# Editing an antibody Fv against the phage T4 late transcription coactivator

The target was the late transcription coactivator of phage T4, which helps the host RNA polymerase transcribe the phage's late genes. Its site was largely helical, a hydrophobic patch bordered by glutamates and lysines.

Target sequence: MTQFSLNDIRPVDETGLSEKELSIKKEKDEIAKLLDRQENGFIIEKMVEEFGMSYLEATTAFLEENSIPETQFAKFIPSGIIEKIQSEAIDENLLRPSVVRCEKTNTLDFLL

Starting Fv: VH: QVQLQESGPGLVKPSETLSLTCTVSGFSVSYRGVHWVRQAPGKGLEWLGVIGSRGHRRYNTPFTSRLTISVDTSKNQFSLKLSSVTAADTAVYYCARDSVLAFDHWGQGTLVTVSS VL: EIVLTQSPDFQSVTPKEKVTITCRASQSIRSSLHWYQQKPDQSPKLLIKHATTLESGIPSRFSGSGSGTDFTLTINSLEAEDAATYYCQQTYSSPRTFGQGTKLEIK

Co-folded model of the target and the binder:
Amino acid sequence: MTQFSLNDIRPVDETGLSEKELSIKKEKDEIAKLLDRQENGFIIEKMVEEFGMSYLEATTAFLEENSIPETQFAKFIPSGIIEKIQSEAIDENLLRPSVVRCEKTNTLDFLL
Amino acid sequence: QVQLQESGPGLVKPSETLSLTCTVSGFSVSYRGVHWVRQAPGKGLEWLGVIGSRGHRRYNTPFTSRLTISVDTSKNQFSLKLSSVTAADTAVYYCARDSVLAFDHWGQGTLVTVSS
Amino acid sequence: EIVLTQSPDFQSVTPKEKVTITCRASQSIRSSLHWYQQKPDQSPKLLIKHATTLESGIPSRFSGSGSGTDFTLTINSLEAEDAATYYCQQTYSSPRTFGQGTKLEIK
Repeated sequence: MTQFSLNDIRPVDETGLSEKELSIKKEKDEIAKLLDRQENGFIIEKMVEEFGMSYLEATTAFLEENSIPETQFAKFIPSGIIEKIQSEAIDENLLRPSVVRCEKTNTLDFLL
Repeated sequence: QVQLQESGPGLVKPSETLSLTCTVSGFSVSYRGVHWVRQAPGKGLEWLGVIGSRGHRRYNTPFTSRLTISVDTSKNQFSLKLSSVTAADTAVYYCARDSVLAFDHWGQGTLVTVSS
Repeated sequence: EIVLTQSPDFQSVTPKEKVTITCRASQSIRSSLHWYQQKPDQSPKLLIKHATTLESGIPSRFSGSGSGTDFTLTINSLEAEDAATYYCQQTYSSPRTFGQGTKLEIK
């Protein structure tokens, strides 16, 4: 059985022997860093603390600045942050239950 | 294109109030924090404070009694006021945009000299 | 507050050599450490964010490593334009603090 795979591509030096391969490596390294959900959660907590953002606002800003599609958030955002977003939405419903309760159901689905 | 530009008087008398403006473009002030940082001549960087998108303010401890940072979102302008200045407040003053806890864009800086 | 101590304070270096600058935090700051370059009469410029992530547009000869208390900025093959002062900054806790700076000069 003979297969060609990306593992067969030799690393290229900095002379630019393969611009495509260097770009792919950079993207993989950036994605690997972003998959550290615990560190991402800590960063989001600091944004909330320092700027007075809601958890939804801080998480949205984090995803946008790192070019992460909102449909893929679960790979990058720890469940503890999602729980805090949900808790904020529930608390807002207790203050304005009739309007926010309907919108809360739709709003939270895009983060799950 | 993200840009920040500091402006204000270059000379301030002792005991008076230093007042600076940071005018920004290329991003919404409603979605990003802007920080103030200063650098005395020949010295290192000193963080002064931040105002966040919802008006949340945080000041470095030595400045809490003298520093006011504000924002006018309709003008895309941030302001710094430092009262009761002395020669120790002579520095280049920078504004800087926060992006996920790092300063990804800085203004060019403006030198403020406190002298009689 | 968290104190960042850089080493060395000053280094005179030969072009094309590898340069290492260290930053030590007075307590663990996880990966909340950023590196800036400041050339004479210029604003600081972000090089490395979150200890290891190279900022867009920064040459690949720059890299960052470390976590916890000990961090390193490496310039793999020094260029003449890299003569500058380098600062680390932590954002683990308020107030944000900078290291005292490391000045690099070309021999």

Nothing was measured: all structures and effects on binding were computed. Numbering is sequential along each chain; binder residues are marked VH or VL, and unmarked residues are the target's.

Initially, VH Val100 and VH Leu101 in CDR-H3 together covered Ile43, Met47 and Phe62, while several VH residues surrounded Phe51. Binder arginines paired with Glu39, Glu50, Glu57 and Glu65. Each variant was made from the best design so far, and its edits were carried forward only where stated.

## Variant 1

With VH histidine 56 to tryptophan and VH leucine 101 to glutamine, predicted affinity fell sharply. The histidine had rested on Phe51 and Gly52, the leucine on Ile43, Lys46 and Met47. No reliable pose emerged. Burying a polar amide may have been costly, though the bulky tryptophan could also have contributed.

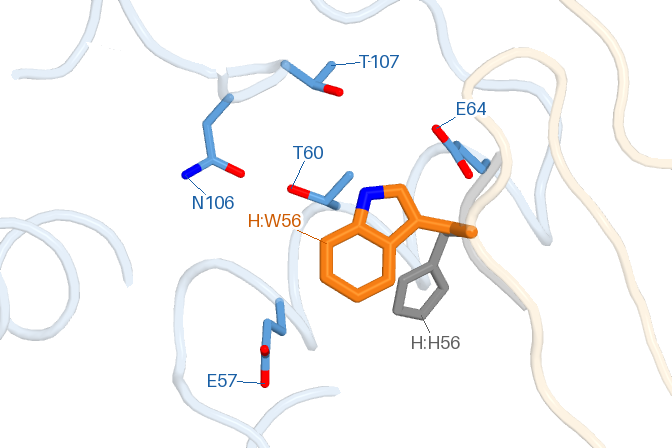
VH histidine 56 to tryptophan, overlaid near Glu57, Thr60 and Glu64, with the old side chain gray, the new orange and target residues blue. The close-ups each come from a single predicted structure, whose polar contacts are dashed; the text goes by what most predictions agree on, which may be fewer bonds.

## Variant 2

The variant combining VH glycine 52 to tryptophan and VL arginine 96 to leucine was predicted to bind far worse than the start. The glycine had grazed Phe51, and the arginine had paired with Glu50. The Fv could not be placed confidently; perhaps there was no room for an indole beside Phe51.

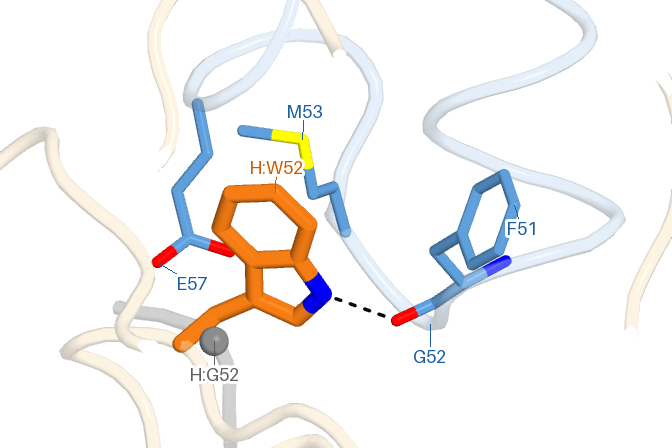
VH glycine 52 to tryptophan, overlaid near Phe51, Met53 and Glu57.

## Variant 3

With VH arginine 32 to tyrosine and VH serine 53 to alanine in place, expected binding was much weaker. The arginine had formed a salt bridge with Glu65, while the serine only brushed Phe51 and Met53. Without a trustworthy new pose, these contacts hardly explained so large a loss.

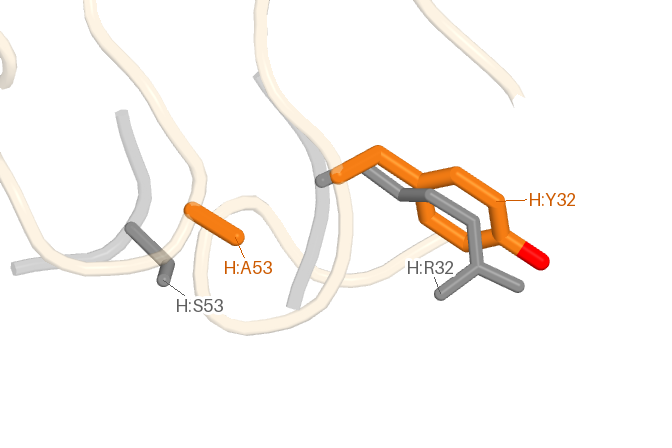
VH arginine 32 to tyrosine and VH serine 53 to alanine, old and new overlaid.

## Variant 4

For VH valine 100 to phenylalanine and VL serine 31 to leucine, the prediction was greatly weakened binding. The ring kept the valine's partners and added Ile43 and Ala61, and the leucine reached Asp8 and Glu39. However, VH His35 left Phe51, and VH Ser99 lost its hydrogen bond to Glu65. The added bulk may have displaced its neighbours.

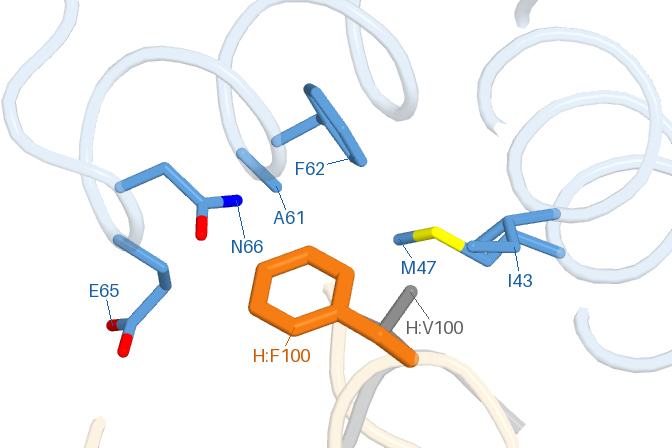
VH valine 100 to phenylalanine among Ile43, Met47, Ala61 and Phe62.

## Variant 5

Given VH glycine 33 to proline and VH arginine 58 to lysine, the Fv was predicted to bind more tightly. Proline packed against Phe51 and Met53, where glycine had offered almost nothing, and may also have stiffened CDR-H1. The lysine took over the Glu50 salt bridge from VL Arg96, and VH Leu101 reached Phe51. Both edits were carried forward.

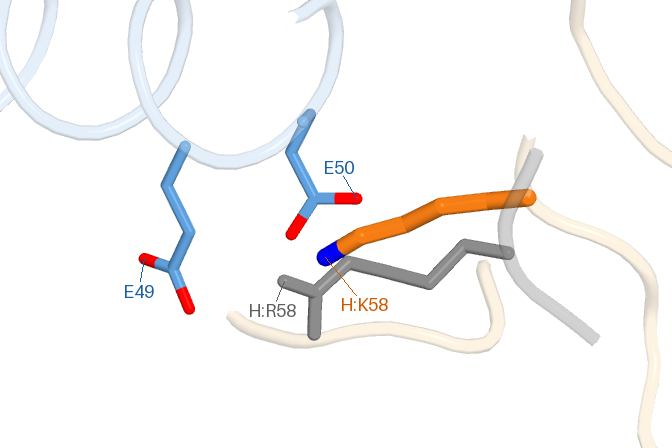
VH arginine 58 to lysine beside Glu49 and Glu50.

## Variant 6

Under VH leucine 101 to phenylalanine and VL tyrosine 92 to aspartate, computed affinity held about steady. Phenylalanine covered the same residues as leucine, consistent with a hydrophobic preference here. Aspartate traded packing on Phe42 for a salt bridge to Lys46, while VH Lys58 lost Glu50, so gains and losses may have cancelled.

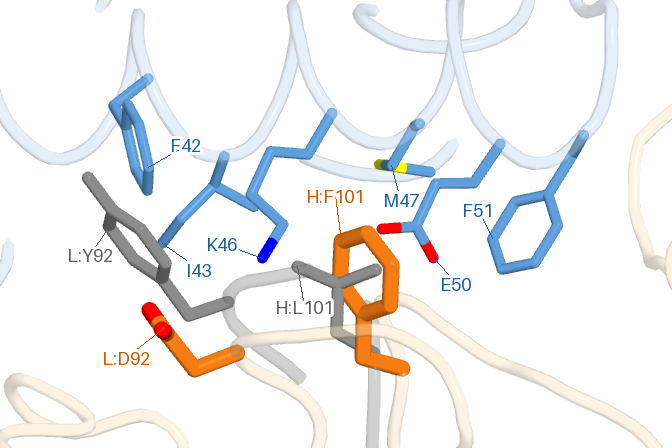
VH leucine 101 to phenylalanine and VL tyrosine 92 to aspartate near Phe42, Lys46 and Met47.

## Variant 7

This variant combined VH serine 53 to leucine, VH lysine 58 to tyrosine, VH aspartate 98 to valine and VL arginine 30 to isoleucine. According to the prediction, it bound far worse than the best design so far. The serine and aspartate had contacted Phe51, and the basic residues had paired with Glu50 and Glu39. No dependable pose remained to distinguish these disruptions.

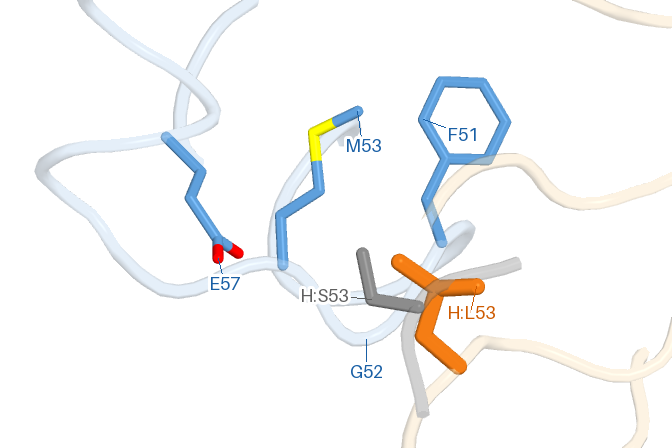
VH serine 53 to leucine near Phe51, Met53 and Glu57.

## Variant 8

With VH proline 33 to valine, VH histidine 56 to leucine, VH lysine 58 to asparagine and VL threonine 53 to glutamine, expected binding stayed much the same. Valine and leucine preserved packing on Phe51, asparagine hydrogen-bonded to the Glu50 backbone, and glutamine lay against Lys33. Keeping Phe51 covered may have mattered more than the exact side chains.

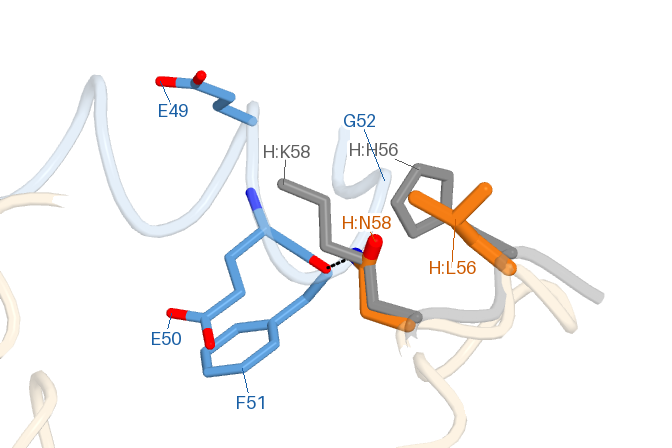
VH histidine 56 to leucine and VH lysine 58 to asparagine beside Glu50, Phe51 and Gly52.

## Variant 9

For VH valine 100 to leucine and VL serine 32 to phenylalanine, the prediction was improved binding. Leucine retained Met47, Phe62 and Glu65. Where serine had scarcely reached Phe42, the ring spread across Phe42, Ile43 and Lys46, and VL Tyr92 shifted its packing from Phe42 to Lys46. Burying more nonpolar helix surface plausibly helped, although neither edit was tested alone. Both were kept.

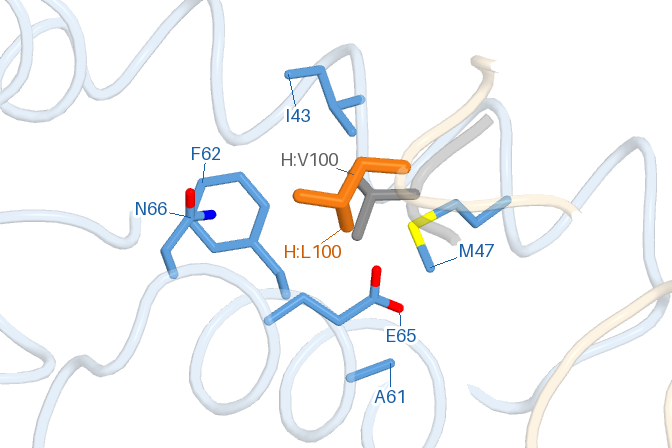
VH valine 100 to leucine among Met47, Phe62 and Glu65.

## Variant 10

Given VH arginine 32 to tyrosine, VH serine 53 to alanine, VH arginine 57 to threonine and VH phenylalanine 103 to leucine, modelled binding was slightly tighter. Tyrosine replaced the Glu65 salt bridge with a hydrogen bond. Alanine touched Met53 and made a main-chain hydrogen bond with Phe51. The other two positions had no persistent target contact.

The first two edits had fared badly in variant 3, so their effect apparently depended on the surrounding sequence. All four were carried forward.

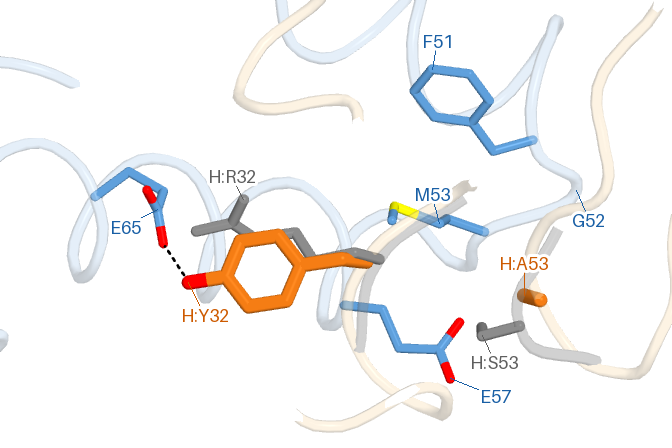
VH serine 53 to alanine and VH arginine 32 to tyrosine with Phe51, Met53 and Glu65.

## Variant 11

Under VH histidine 56 to asparagine, VH serine 99 to glutamine, VH leucine 101 to tyrosine and VL glutamate 55 to aspartate, predicted affinity dropped steeply. The old VH residues had engaged Phe51, Glu65 and the hydrophobic patch; the new pose was uncertain. Since phenylalanine had been tolerated at VH 101, a buried tyrosine hydroxyl was one suspect.

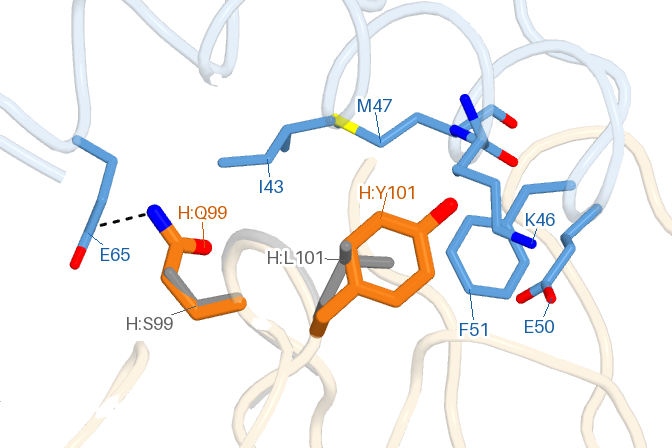
VH leucine 101 to tyrosine and VH serine 99 to glutamine, overlaid near Met47, Phe51 and Glu65.

## Variant 12

The variant with VH tyrosine 31 to serine and VL arginine 96 to phenylalanine was predicted to bind about as well as the best design so far. The tyrosine had only skimmed Met53. Phenylalanine lay against Glu50, whose salt bridge passed to VH Lys58, suggesting that either chain could supply the charge.

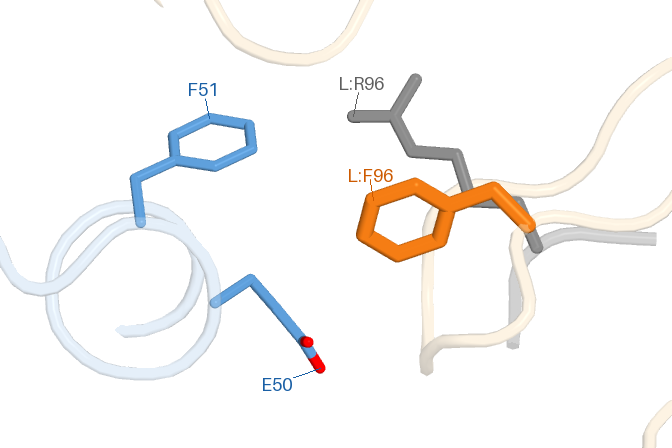
VL arginine 96 to phenylalanine beside Glu50 and Phe51.

## Variant 13

With VH histidine 56 to tyrosine and VL tyrosine 92 to aspartate in place, expected binding hardly moved. The new tyrosine added Glu50 packing and a hydrogen bond to the Glu49 backbone, and aspartate paired with Lys46. Like charges approaching elsewhere, including VH Asp104 and Glu65, may have offset these gains.

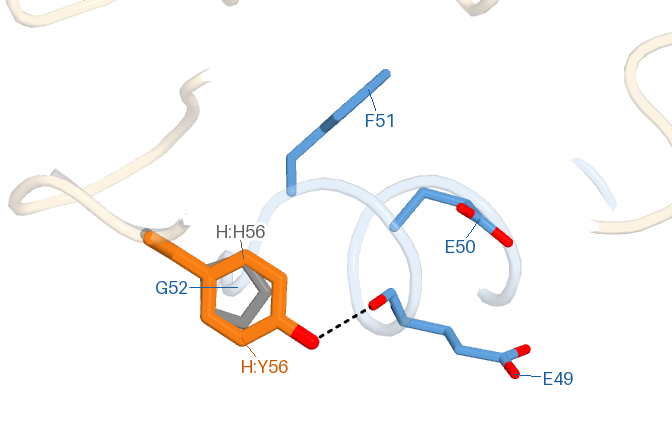
VH histidine 56 to tyrosine with Glu49, Glu50 and Phe51.

## Variant 14

For VH arginine 54 to threonine and VL threonine 53 to aspartate, the prediction was slightly weakened binding. The short threonine lost arginine's salt bridge to Glu57 and hydrogen bond to the Gly52 backbone, and VH Ala53 disengaged too. The aspartate's new salt bridge with Lys33 apparently did not quite compensate.

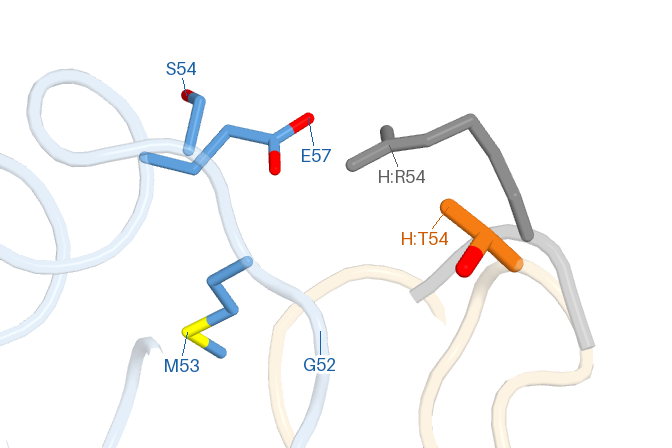
VH arginine 54 to threonine near Gly52 and Glu57.

## Variant 15

Given VH lysine 58 to arginine, VL threonine 52 to serine, VL threonine 91 to serine and VL arginine 96 to valine, modelled binding roughly matched the best design so far. Valine gave up Glu50, but VH Arg58 paired with it and reached the Glu49 backbone, again suggesting interchangeable charges. VL Ser52 preserved the hydrogen bond to Lys33.

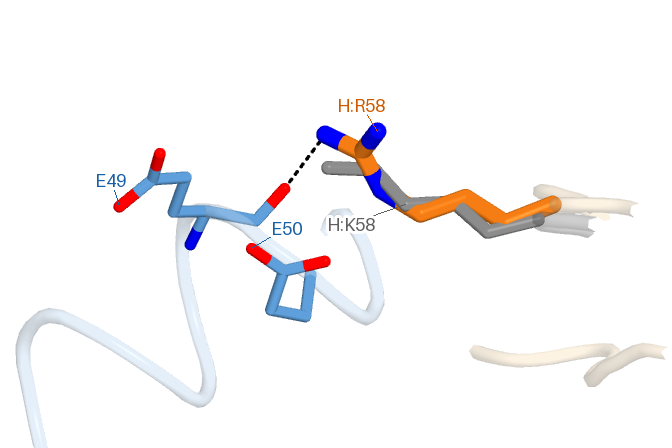
VH lysine 58 to arginine beside Glu49 and Glu50.

## Variant 16

Under VH glycine 55 to serine, VH histidine 56 to tyrosine, VH serine 99 to proline and VL arginine 96 to phenylalanine, computed affinity was essentially level. Proline touched Glu65 but could not donate a hydrogen bond, and VH Tyr32 also let go of it. The new tyrosine's contacts with Glu49 and Glu50 may have compensated, while VH Lys58 again supplied the salt bridge.

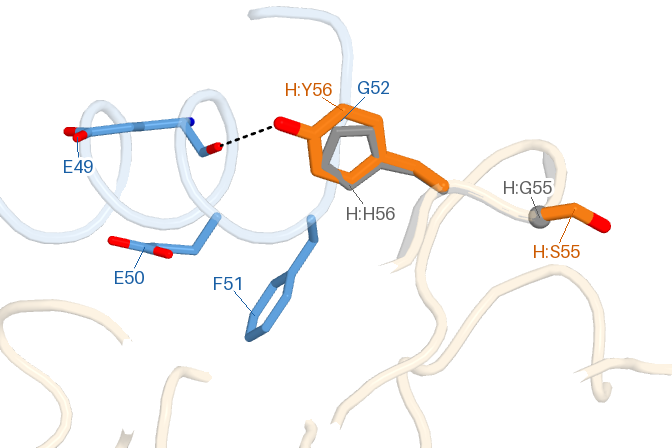
VH histidine 56 to tyrosine and VH glycine 55 to serine near Glu49, Glu50 and Phe51.

## Variant 17

The variant pairing VH serine 99 to alanine with VL tyrosine 92 to aspartate was predicted to bind slightly worse. Alanine lacked the hydroxyl that had bonded to Glu65, and VH Ala53 lost Phe51 and Met53. The aspartate, again paired with Lys46, had appeared in two neutral variants, which pointed tentatively to the VH edit.

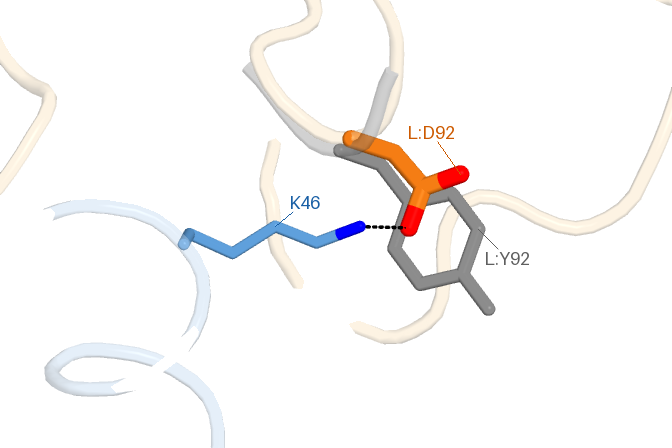
VL tyrosine 92 to aspartate beside Lys46.

## Variant 18

With VH glycine 52 to arginine, VH aspartate 98 to methionine, VH leucine 100 to asparagine and VL phenylalanine 32 to leucine, expected binding was far weaker. Arginine gained a salt bridge to Glu57, and methionine stayed on Phe51. But asparagine abandoned Met47 and Phe62 for hydrogen bonds with Glu65 and Asn66, and VL Leu32 missed Ile43. Polar contacts seemed a poor substitute for hydrophobic packing.

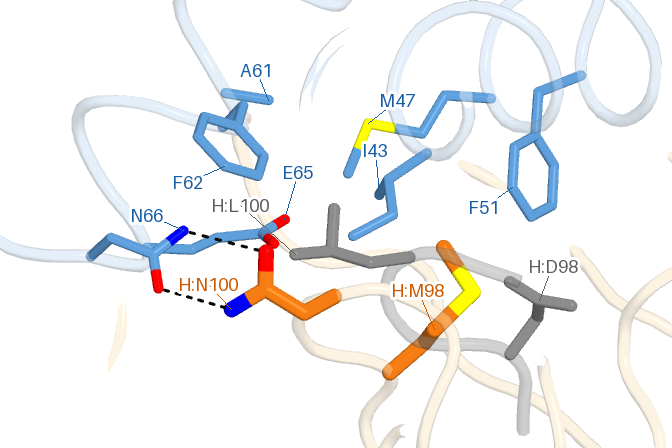
VH leucine 100 to asparagine and VH aspartate 98 to methionine among Met47, Phe51, Phe62 and Asn66.

## Variant 19

For VH arginine 54 to phenylalanine and VL phenylalanine 32 to valine, the prediction was a large loss of affinity. The new ring touched Glu57 and Phe110 but could form no salt bridge. Valine reached only Phe42, and VH Leu101 lost Met47. Removing the same arginine had cost little in variant 14, so shrinking VL 32 was plausibly the greater problem.

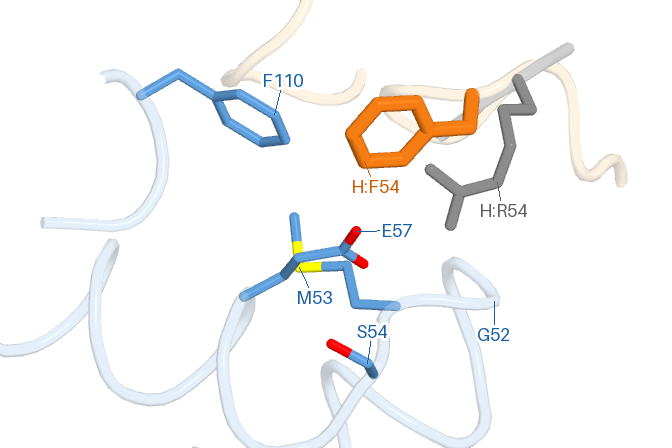
VH arginine 54 to phenylalanine near Glu57 and Phe110.

## What this target wants from a binder

Variant 10 was the best overall, predicted to bind far better than the start, with a confidently modelled interface. It combined the edits of variants 5, 9 and 10.

Final Fv: VH: QVQLQESGPGLVKPSETLSLTCTVSGFSVSYYPVHWVRQAPGKGLEWLGVIGARGHTKYNTPFTSRLTISVDTSKNQFSLKLSSVTAADTAVYYCARDSLLALDHWGQGTLVTVSS VL: EIVLTQSPDFQSVTPKEKVTITCRASQSIRSFLHWYQQKPDQSPKLLIKHATTLESGIPSRFSGSGSGTDFTLTINSLEAEDAATYYCQQTYSSPRTFGQGTKLEIK

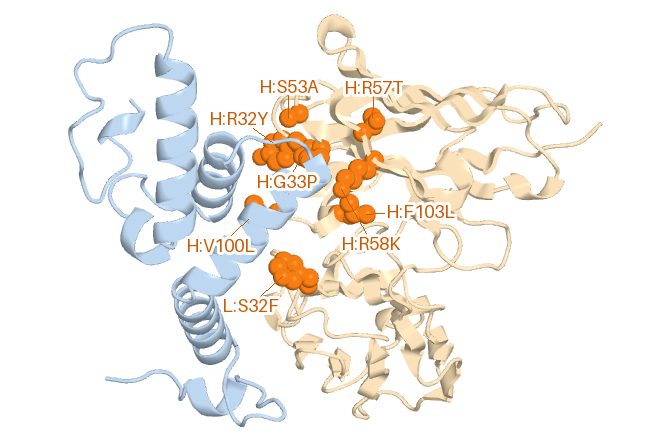
The final complex, target pale blue and binder pale orange, with side chains that differ from the start as orange spheres.

The predictions favored hydrophobic cover over Phe42, Ile43, Met47 and Phe62: leucine at VH 100, leucine or phenylalanine at VH 101, and phenylalanine at VL 32. They also favored enclosing Phe51, with compact residues at VH 33 and VH 53 and histidine, leucine or tyrosine at VH 56.

Around the rim, they favored arginine at VH 54 for Glu57, a positive charge at VH 58 or VL 96 for Glu50, and hydrogen-bond donors at VH 32 and VH 99 for Glu65. VL Arg30 paired with Glu39, and CDR-L2 hydroxyls engaged Lys33.

The largest predicted losses suggested avoiding polar side chains at VH 100 or VH 101, an aromatic ring at VH 100, bulk at VH 52, and a smaller residue at VL 32. Because edits always came in groups, each preference remains an inference.